# Minibinder mutations against Ycf3

The target is photosystem I assembly protein Ycf3 from an unclassified Methanothrix.

Target sequence: MKGLDLYNDDKIEESLQAYNRALELNPNDAEAWNNKGIDEGLLGRYDDALVSFSNAVAINESYAEAWYNMGVIYDYKGYYMTAVQAYKKATQLNPSYQKALVRRNADTDIVMARSLSCACSDPIILV

Starting binder: SELSDEEVERVLERAKRYKIIPPEHLEKLKTPEDRRRIARLALRVLEAMERGPDEEEVERQYDEMMRELERIQ

The two are predicted to dock like this:
């Protein structure tokens, strides 16, 4: 539904602008940075989302959700080992974080399947 | 054996191609010494992946590489 997609993007953009205004008033708001990153990710602005999530964890290093969200962005970009690292941090901070554990295990499996394929076809590393 | 400058760049290109290192981290490696240091660590990750599916070993090597990348930044 093209019209619904454009309407939803407009709502996300309005939300994003509200977070930008909030951050102008208080740039040390880790939750606002995290929520800005979520909106940027929903709009497909992955590099911007990573910057926003990085700001959130720089303010609050124990922000498990922001670490998880960084992992989700790296998943969309295909950086599965980097995503595993972010999910690992989220589960270290919150051992009950089931979404992060599930994605960590799935991405670990992808990496291990790739490494078996890579070893068969890449002699330059072996020499 | 030590990596030549050409081998360093081939390892980093492989790390980029296989999406082991995000490009924003690669861009921040400015000096030949930093690039060589990261290339050696990336090669350990690649070799651990080739040796077999030891998830803990691959994760350990990747953690070491990422910690050094963050220190350089």
């Amino acid at each position: 539904m093209k019209g619904l997609d454009l309407y939803n993007d407009d709502k996300i953009e309005e939300s994003l602008q509200a977070y930008n205004r909030a951050l102008e008033l208080n740039p040390n708001d880790a939750e606002a940075w995290n929520n800005k990153g979520i909106d940027e990710g929903l709009l497909g602005r992955y590099d911007d989302a990573l910057v926003s999530f990085s700001n959130a964890v720089a303010i609050n290093e124990s922000y498990a959700e922001a670490w998880y969200n960084m992992g989700v962005i790296y998943d969309y970009k295909g950086y599965y080992m980097t995503a595993v690292q972010a999910y690992k941090k989220a589960t270290q901070l919150n051992p009950s974080y089931q979404k992060a554990l599930v994605r960590r295990n799935a991405d670990t499996d992808i990496v291990m399947a790739r490494s078996l394929s890579c070893a068969c076809s890449d002699p330059i590393i072996l020499v | 054996s030590e990596l030549s400058d050409e081998e360093v760049e081939r390892v980093l290109e492989r790390a980029k191609r296989y999406k082991i290192i995000p490009p924003e981290h690669l861009e921040k490696l400015k000096t030949p010494e930093d690039r060589r240091r990261i290339a050696r660590l990336a090669l350990r990750v690649l070799e651990a992946m080739e040796r077999g599916p030891d998830e803990e070993e691959v994760e350990r090597q990747y953690d070491e590489m990422m910690r050094e990348l963050e220190r350089i930044q």

All structures and binding effects here are computed rather than measured.

## The binder's loop and its surroundings

The first variant changes K to I at position 19, I to T at 20, P to L at 53 and D to T at 63, and is predicted to bind much worse. In the starting template, loop residue K19 hydrogen-bonds to the backbone of target K77, while D63 in helix 4 forms a salt bridge with target K88. Removing those charges may matter, but the variant cannot be placed reliably.

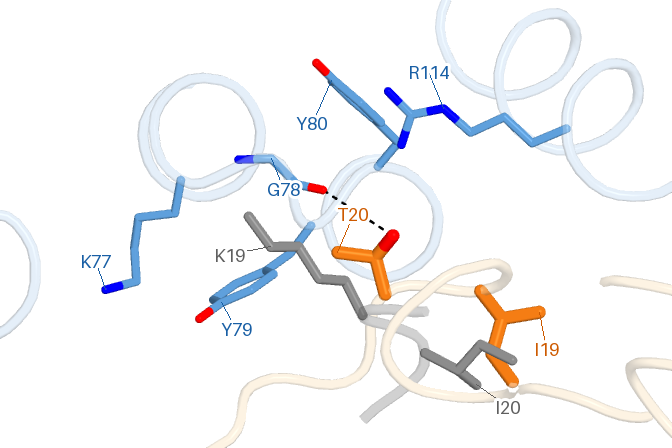
K19I and I20T near target K77, Y79 and R114, with old side chains gray, new ones orange and target residues blue. In every panel, a dashed line is a polar contact in that particular model; the text counts only contacts that most of the models share.

Changing Y to Q at position 18 and L to R at 26 is predicted to strengthen binding greatly. Y18 in helix 1 contacts target R114, C118 and D122, whereas Q18 has no lasting partner. R26 in helix 2 only grazes target Y79, so the contacts do not explain the gain. This becomes the template.

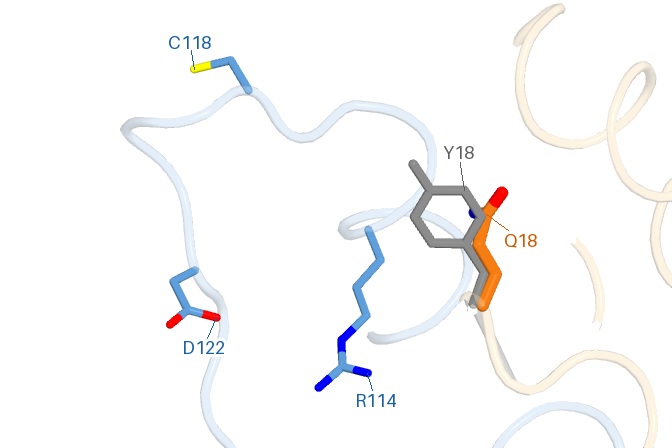
Y18Q beside target R114, C118 and D122.

## Helix 4 and nearby positions

With A to V at position 42 and Y to L at 62, the binder is predicted to bind worse. Position 42 stays clear of the target. Y62 lies against target M81 and T82 and hydrogen-bonds to T82, while leucine keeps only M81. Other binder residues move onto M81, but apparently do not compensate.

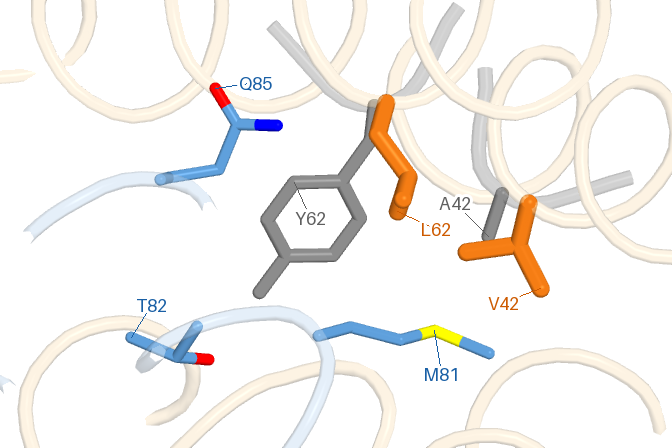
Y62L and A42V, with target M81, T82 and Q85.

P to A at position 22, together with Y to F at 62, leaves predicted binding about the same. A22 keeps target Y79 but gives up Y74 and T82. F62 loses the hydrogen bonds yet still covers target M81 and T82, suggesting that the ring matters more than its hydroxyl. The template stays.

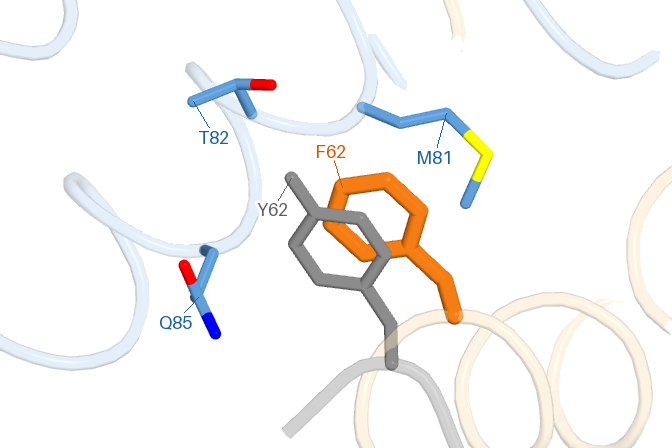
Y62F next to target M81, T82 and Q85.

The next variant has R to L at position 26 and D to E at 63, and is predicted to bind worse. E63 preserves the salt bridge with target K88 and reaches Q85, although binder M66 loses its own contact there. Reverting position 26 also removes the light touch on target Y79. Either mutation could be responsible.

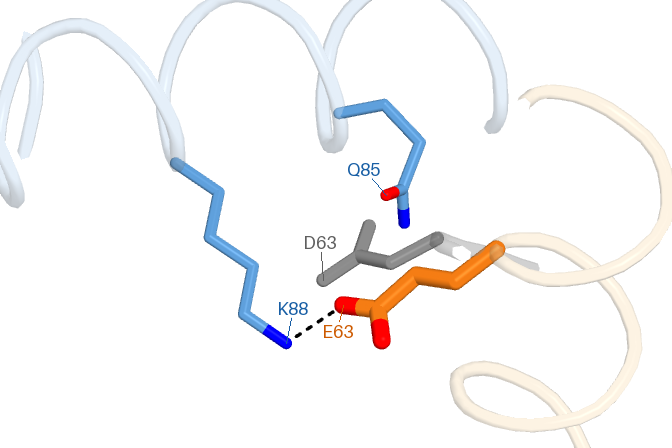
D63E with target Q85 and K88.

Pairing R to A at position 26 with D to L at 63 is predicted to weaken binding. Leucine rests against target Q85 but cannot form the salt bridge with K88. The binder shifts, and its P22 leaves target Y74 and Y79. As in the previous variant, R26 is gone too, so the effects cannot be separated.

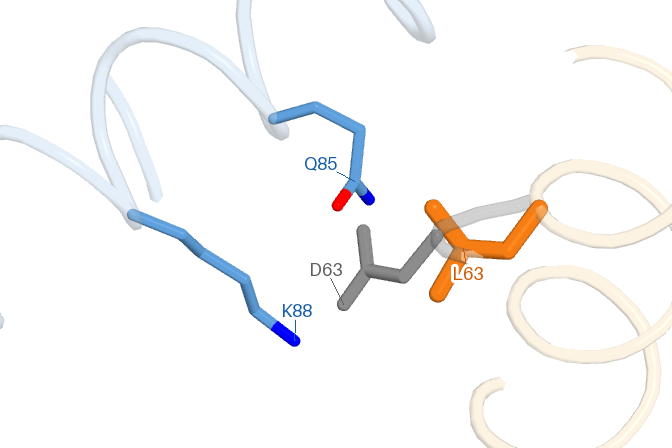
D63L facing target Q85 and K88.

Combining I to A at position 21, R to A at 26, E to M at 50 and E to K at 59 is predicted to weaken binding sharply. No dependable binding arrangement emerges. In this template, E59 pairs with target K88, so a lysine there may replace attraction with repulsion. Binder I21 and R26, which both brush target Y79, are also trimmed away.

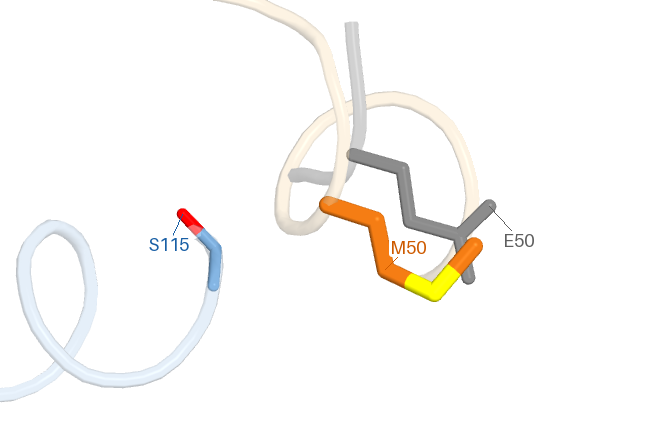
E50M near target S115, with the variant superimposed on the earlier design's pose.

## Interface edges and helices 3 and 4

I to L at position 20 plus L to I at 69 is predicted to strengthen binding. Position 20 only skims target T82 with either residue, and 69 has no regular partner. The benefit may be indirect, since binder R14 and R17 now engage target D122, and E59 reaches target V84. Both mutations enter the template.

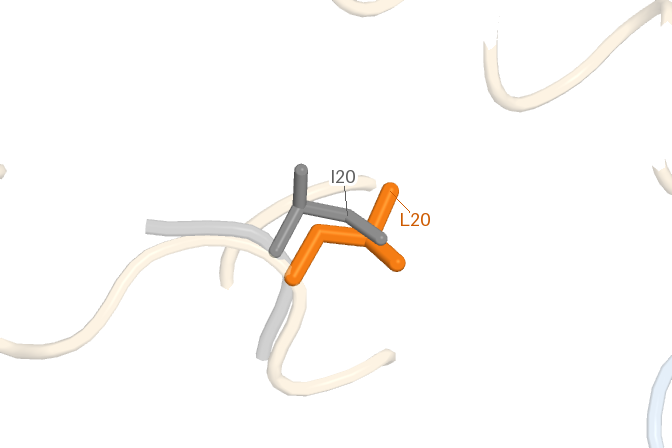
I20L, with no target residue near enough to draw.

A variant carrying R to K at position 17, E to D at 47, E to L at 59 and Y to P at 62 is predicted to bind much worse. Its placement is uncertain. Leucine cannot keep the salt bridge that E59 now makes with target R104. Proline removes the ring at 62 and probably distorts helix 4, though neither mutation is tested alone.

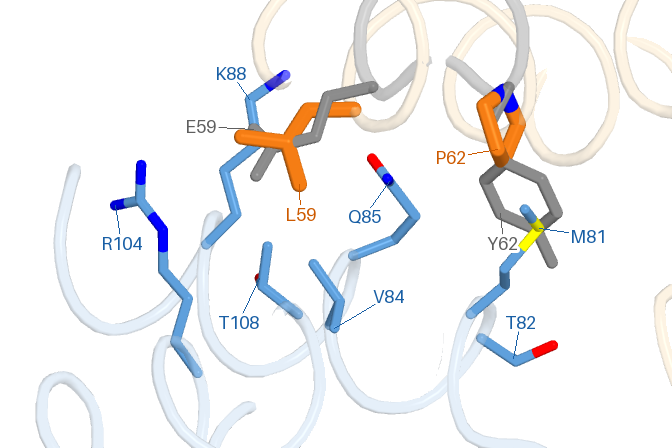
Y62P and E59L near target M81, T82, V84 and R104.

Mutating R to M at position 51 and E to F at 55 is predicted to weaken binding. Position 51 makes no persistent contact. F55 removes a negative charge near target D109 and extends beyond T108 and M112 to M81, V84 and V111. However, binder M49, V58 and E59 each lose a contact, so the bulky ring may displace its neighbors.

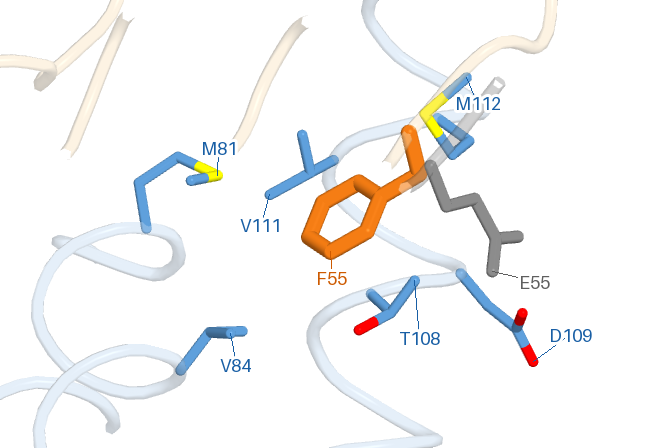
E55F among target M81, V84, T108, D109, V111 and M112.

When R goes to H at position 14 and E to F at 24, the design is predicted to bind worse. R14 hydrogen-bonds to the backbone of target D122 and leans on I124, while E24 hydrogen-bonds to target Y74. Neither replacement holds a contact, which plausibly loosens both edges of the interface.

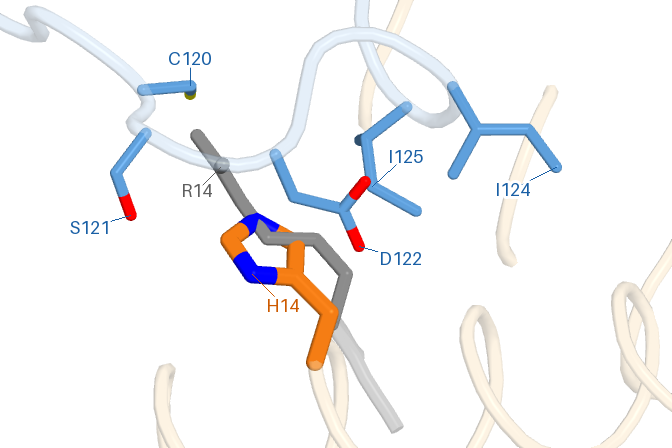
R14H beside target D122 and I124.

Next come H to F at position 25, R to E at 40, E to P at 55 and Q to N at 61, which together are predicted to bind better. P55 keeps target T108, gives up M112 and removes the like charge near D109. Proline also suits the start of a helix, so it may help without adding bulk. F25 remains marginal against target Y74, and 40 and 61 make no sustained contact. All four are carried forward, with the credit unresolved.

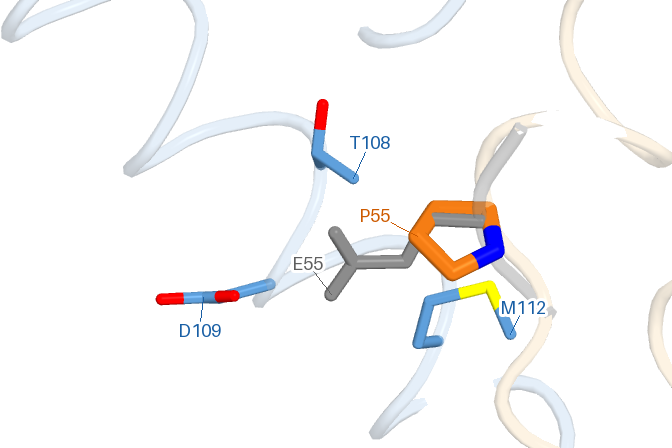
E55P near target T108, D109 and M112.

## The loop, helix 2 and the M49 and Y62 patches

Introducing K to Q at position 19, P to F at 22, M to Y at 49 and M to S at 66 is predicted to weaken binding severely. The variant has no trustworthy pose. In the template, P22 nestles against target Y74, Y79 and T82, and M49 against target V111 and S115, so larger rings may not fit. Serine is probably too short to replace M66 on target Q85.

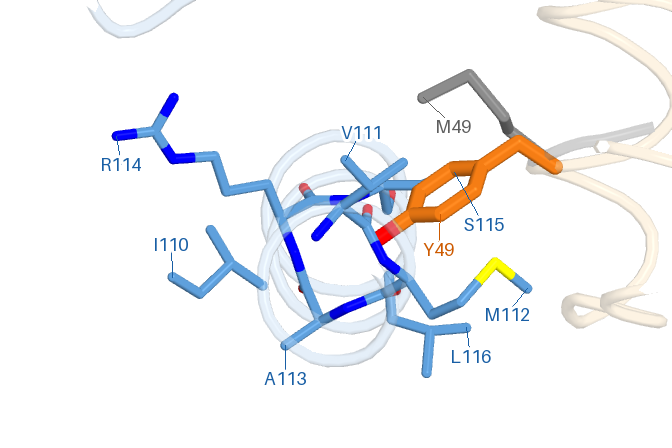
M49Y near target V111 and S115, with the variant overlaid on the earlier design's pose.

With E to D at position 2, Q to K at 18, P to F at 23 and Y to I at 62, the binder is predicted to bind much worse. Its position on the target is unresolved. The mutations replace P23, which sits against target Y79, and the ring covering target M81, T82 and Q85. Branched isoleucine is probably a poor substitute for that flat surface.

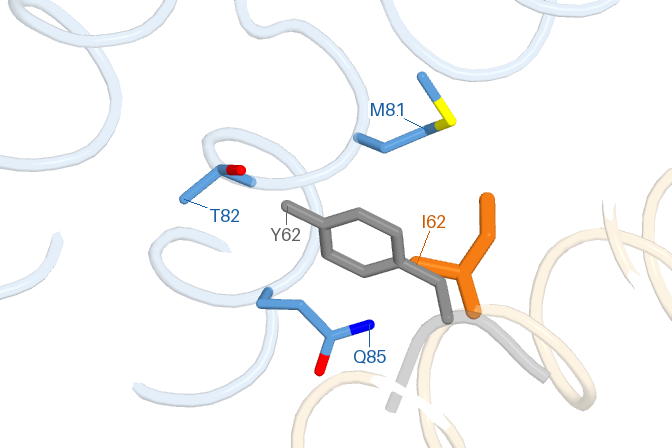
Y62I with target M81, T82 and Q85.

Q to K at position 18 with E to D at 24 is predicted to weaken binding substantially. D24 still hydrogen-bonds to target Y74, and binder R26 gains a hydrogen bond to target Y79. K18 loses a faint contact with target C118, and binder M49 slips off target V111. These modest changes do not explain so large a drop.

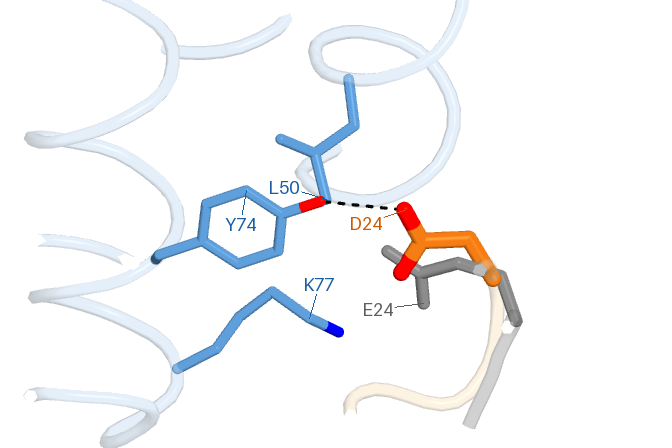
E24D near target L50, Y74 and K77.

The variant with M to R at position 49 and Y to S at 62 is predicted to bind far worse. It cannot be docked with confidence. Arginine brings a charge to the hydrophobic contact with target V111, while serine likely leaves target M81 uncovered.

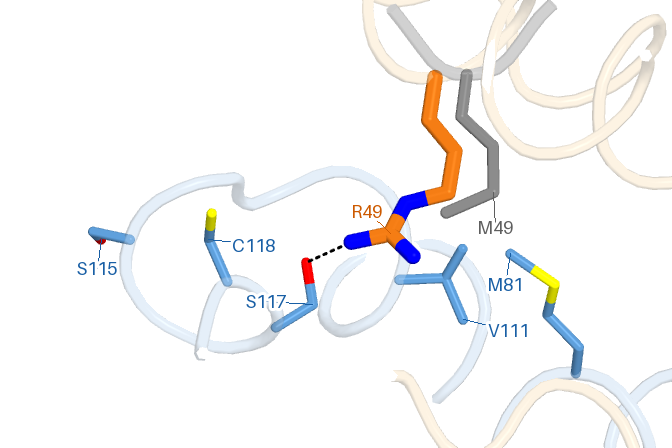
M49R near target M81, V111 and S115.

Switching K to E at position 19 and P to I at 55 is predicted to weaken binding. E19 finds a salt bridge with target R114 but loses K77 and G78. I55 adds target M112, while binder M49 and E59 lose target V111 and V84, respectively. As with F55, extra bulk may unsettle the neighbors.

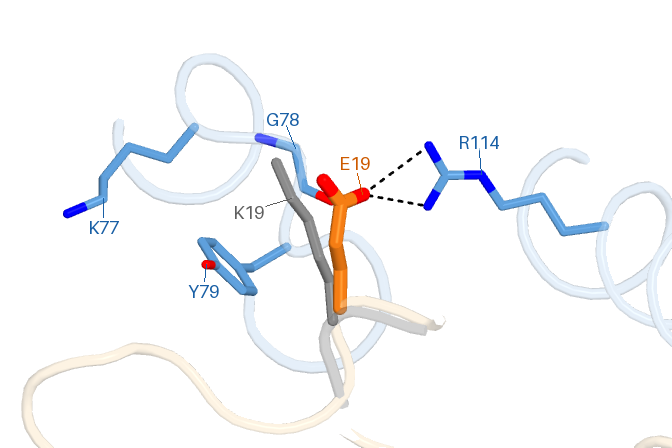
K19E with target K77, G78, Y79 and R114.

A variant with K to M at position 19 and P to L at 53 is predicted to bind worse. M19 still lies along target G78 and Y79, but the hydrogen bond to the K77 backbone disappears, suggesting that lysine's amino group contributes. L53, like the proline, hardly reaches target M112, and binder P55 loses target T108.

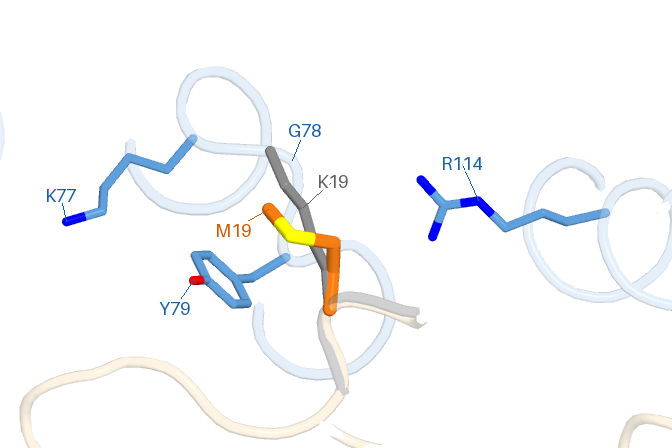
K19M beside target K77, G78, Y79 and R114.

## What this target wants from a binder

The best design is the template carrying Y18Q, I20L, H25F, L26R, R40E, E55P, Q61N and L69I. It is predicted to bind much better than the start, with a confidently modelled interface.

Final binder: SELSDEEVERVLERAKRQKLIPPEFREKLKTPEDRRRIAELALRVLEAMERGPDPEEVERNYDEMMREIERIQ

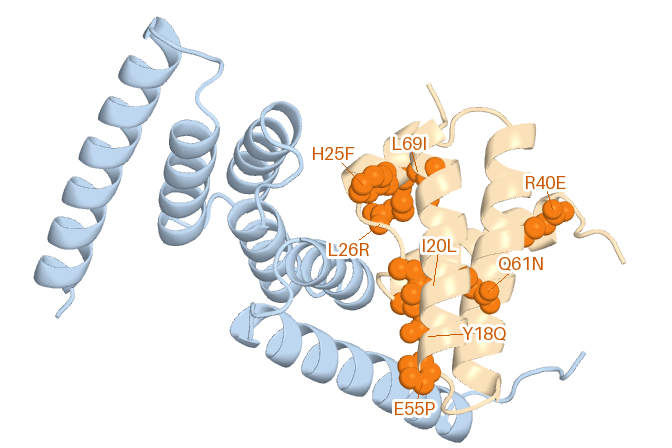
The final complex, with the target pale blue, the binder pale orange and side chains that differ from the start as orange spheres.

The predictions favor an aromatic ring at binder position 62 over target M81 and T82, either tyrosine or apparently phenylalanine. Around it, they favor acidic E59 and D63 facing target R104 and K88, and hydrophobic M49, V58 and M66 against target V111, M112 and Q85, respectively. Compact, uncharged P55 suits the spot near target T108 and D109.

Around target Y74 to Y79, they favor binder K19 for its backbone hydrogen bond, small nonpolar residues at 22 and 23, and E24 as a partner for Y74. The pairing of binder Q18 and R26 is also favored, although its contacts do not show why.

Since every variant combines mutations, these preferences remain inferences. The predictions argue against losing the ring at 62, removing the charges at 19, 59 or 63, placing lysine at 18, or adding bulk at 22, 23, 49 or 55.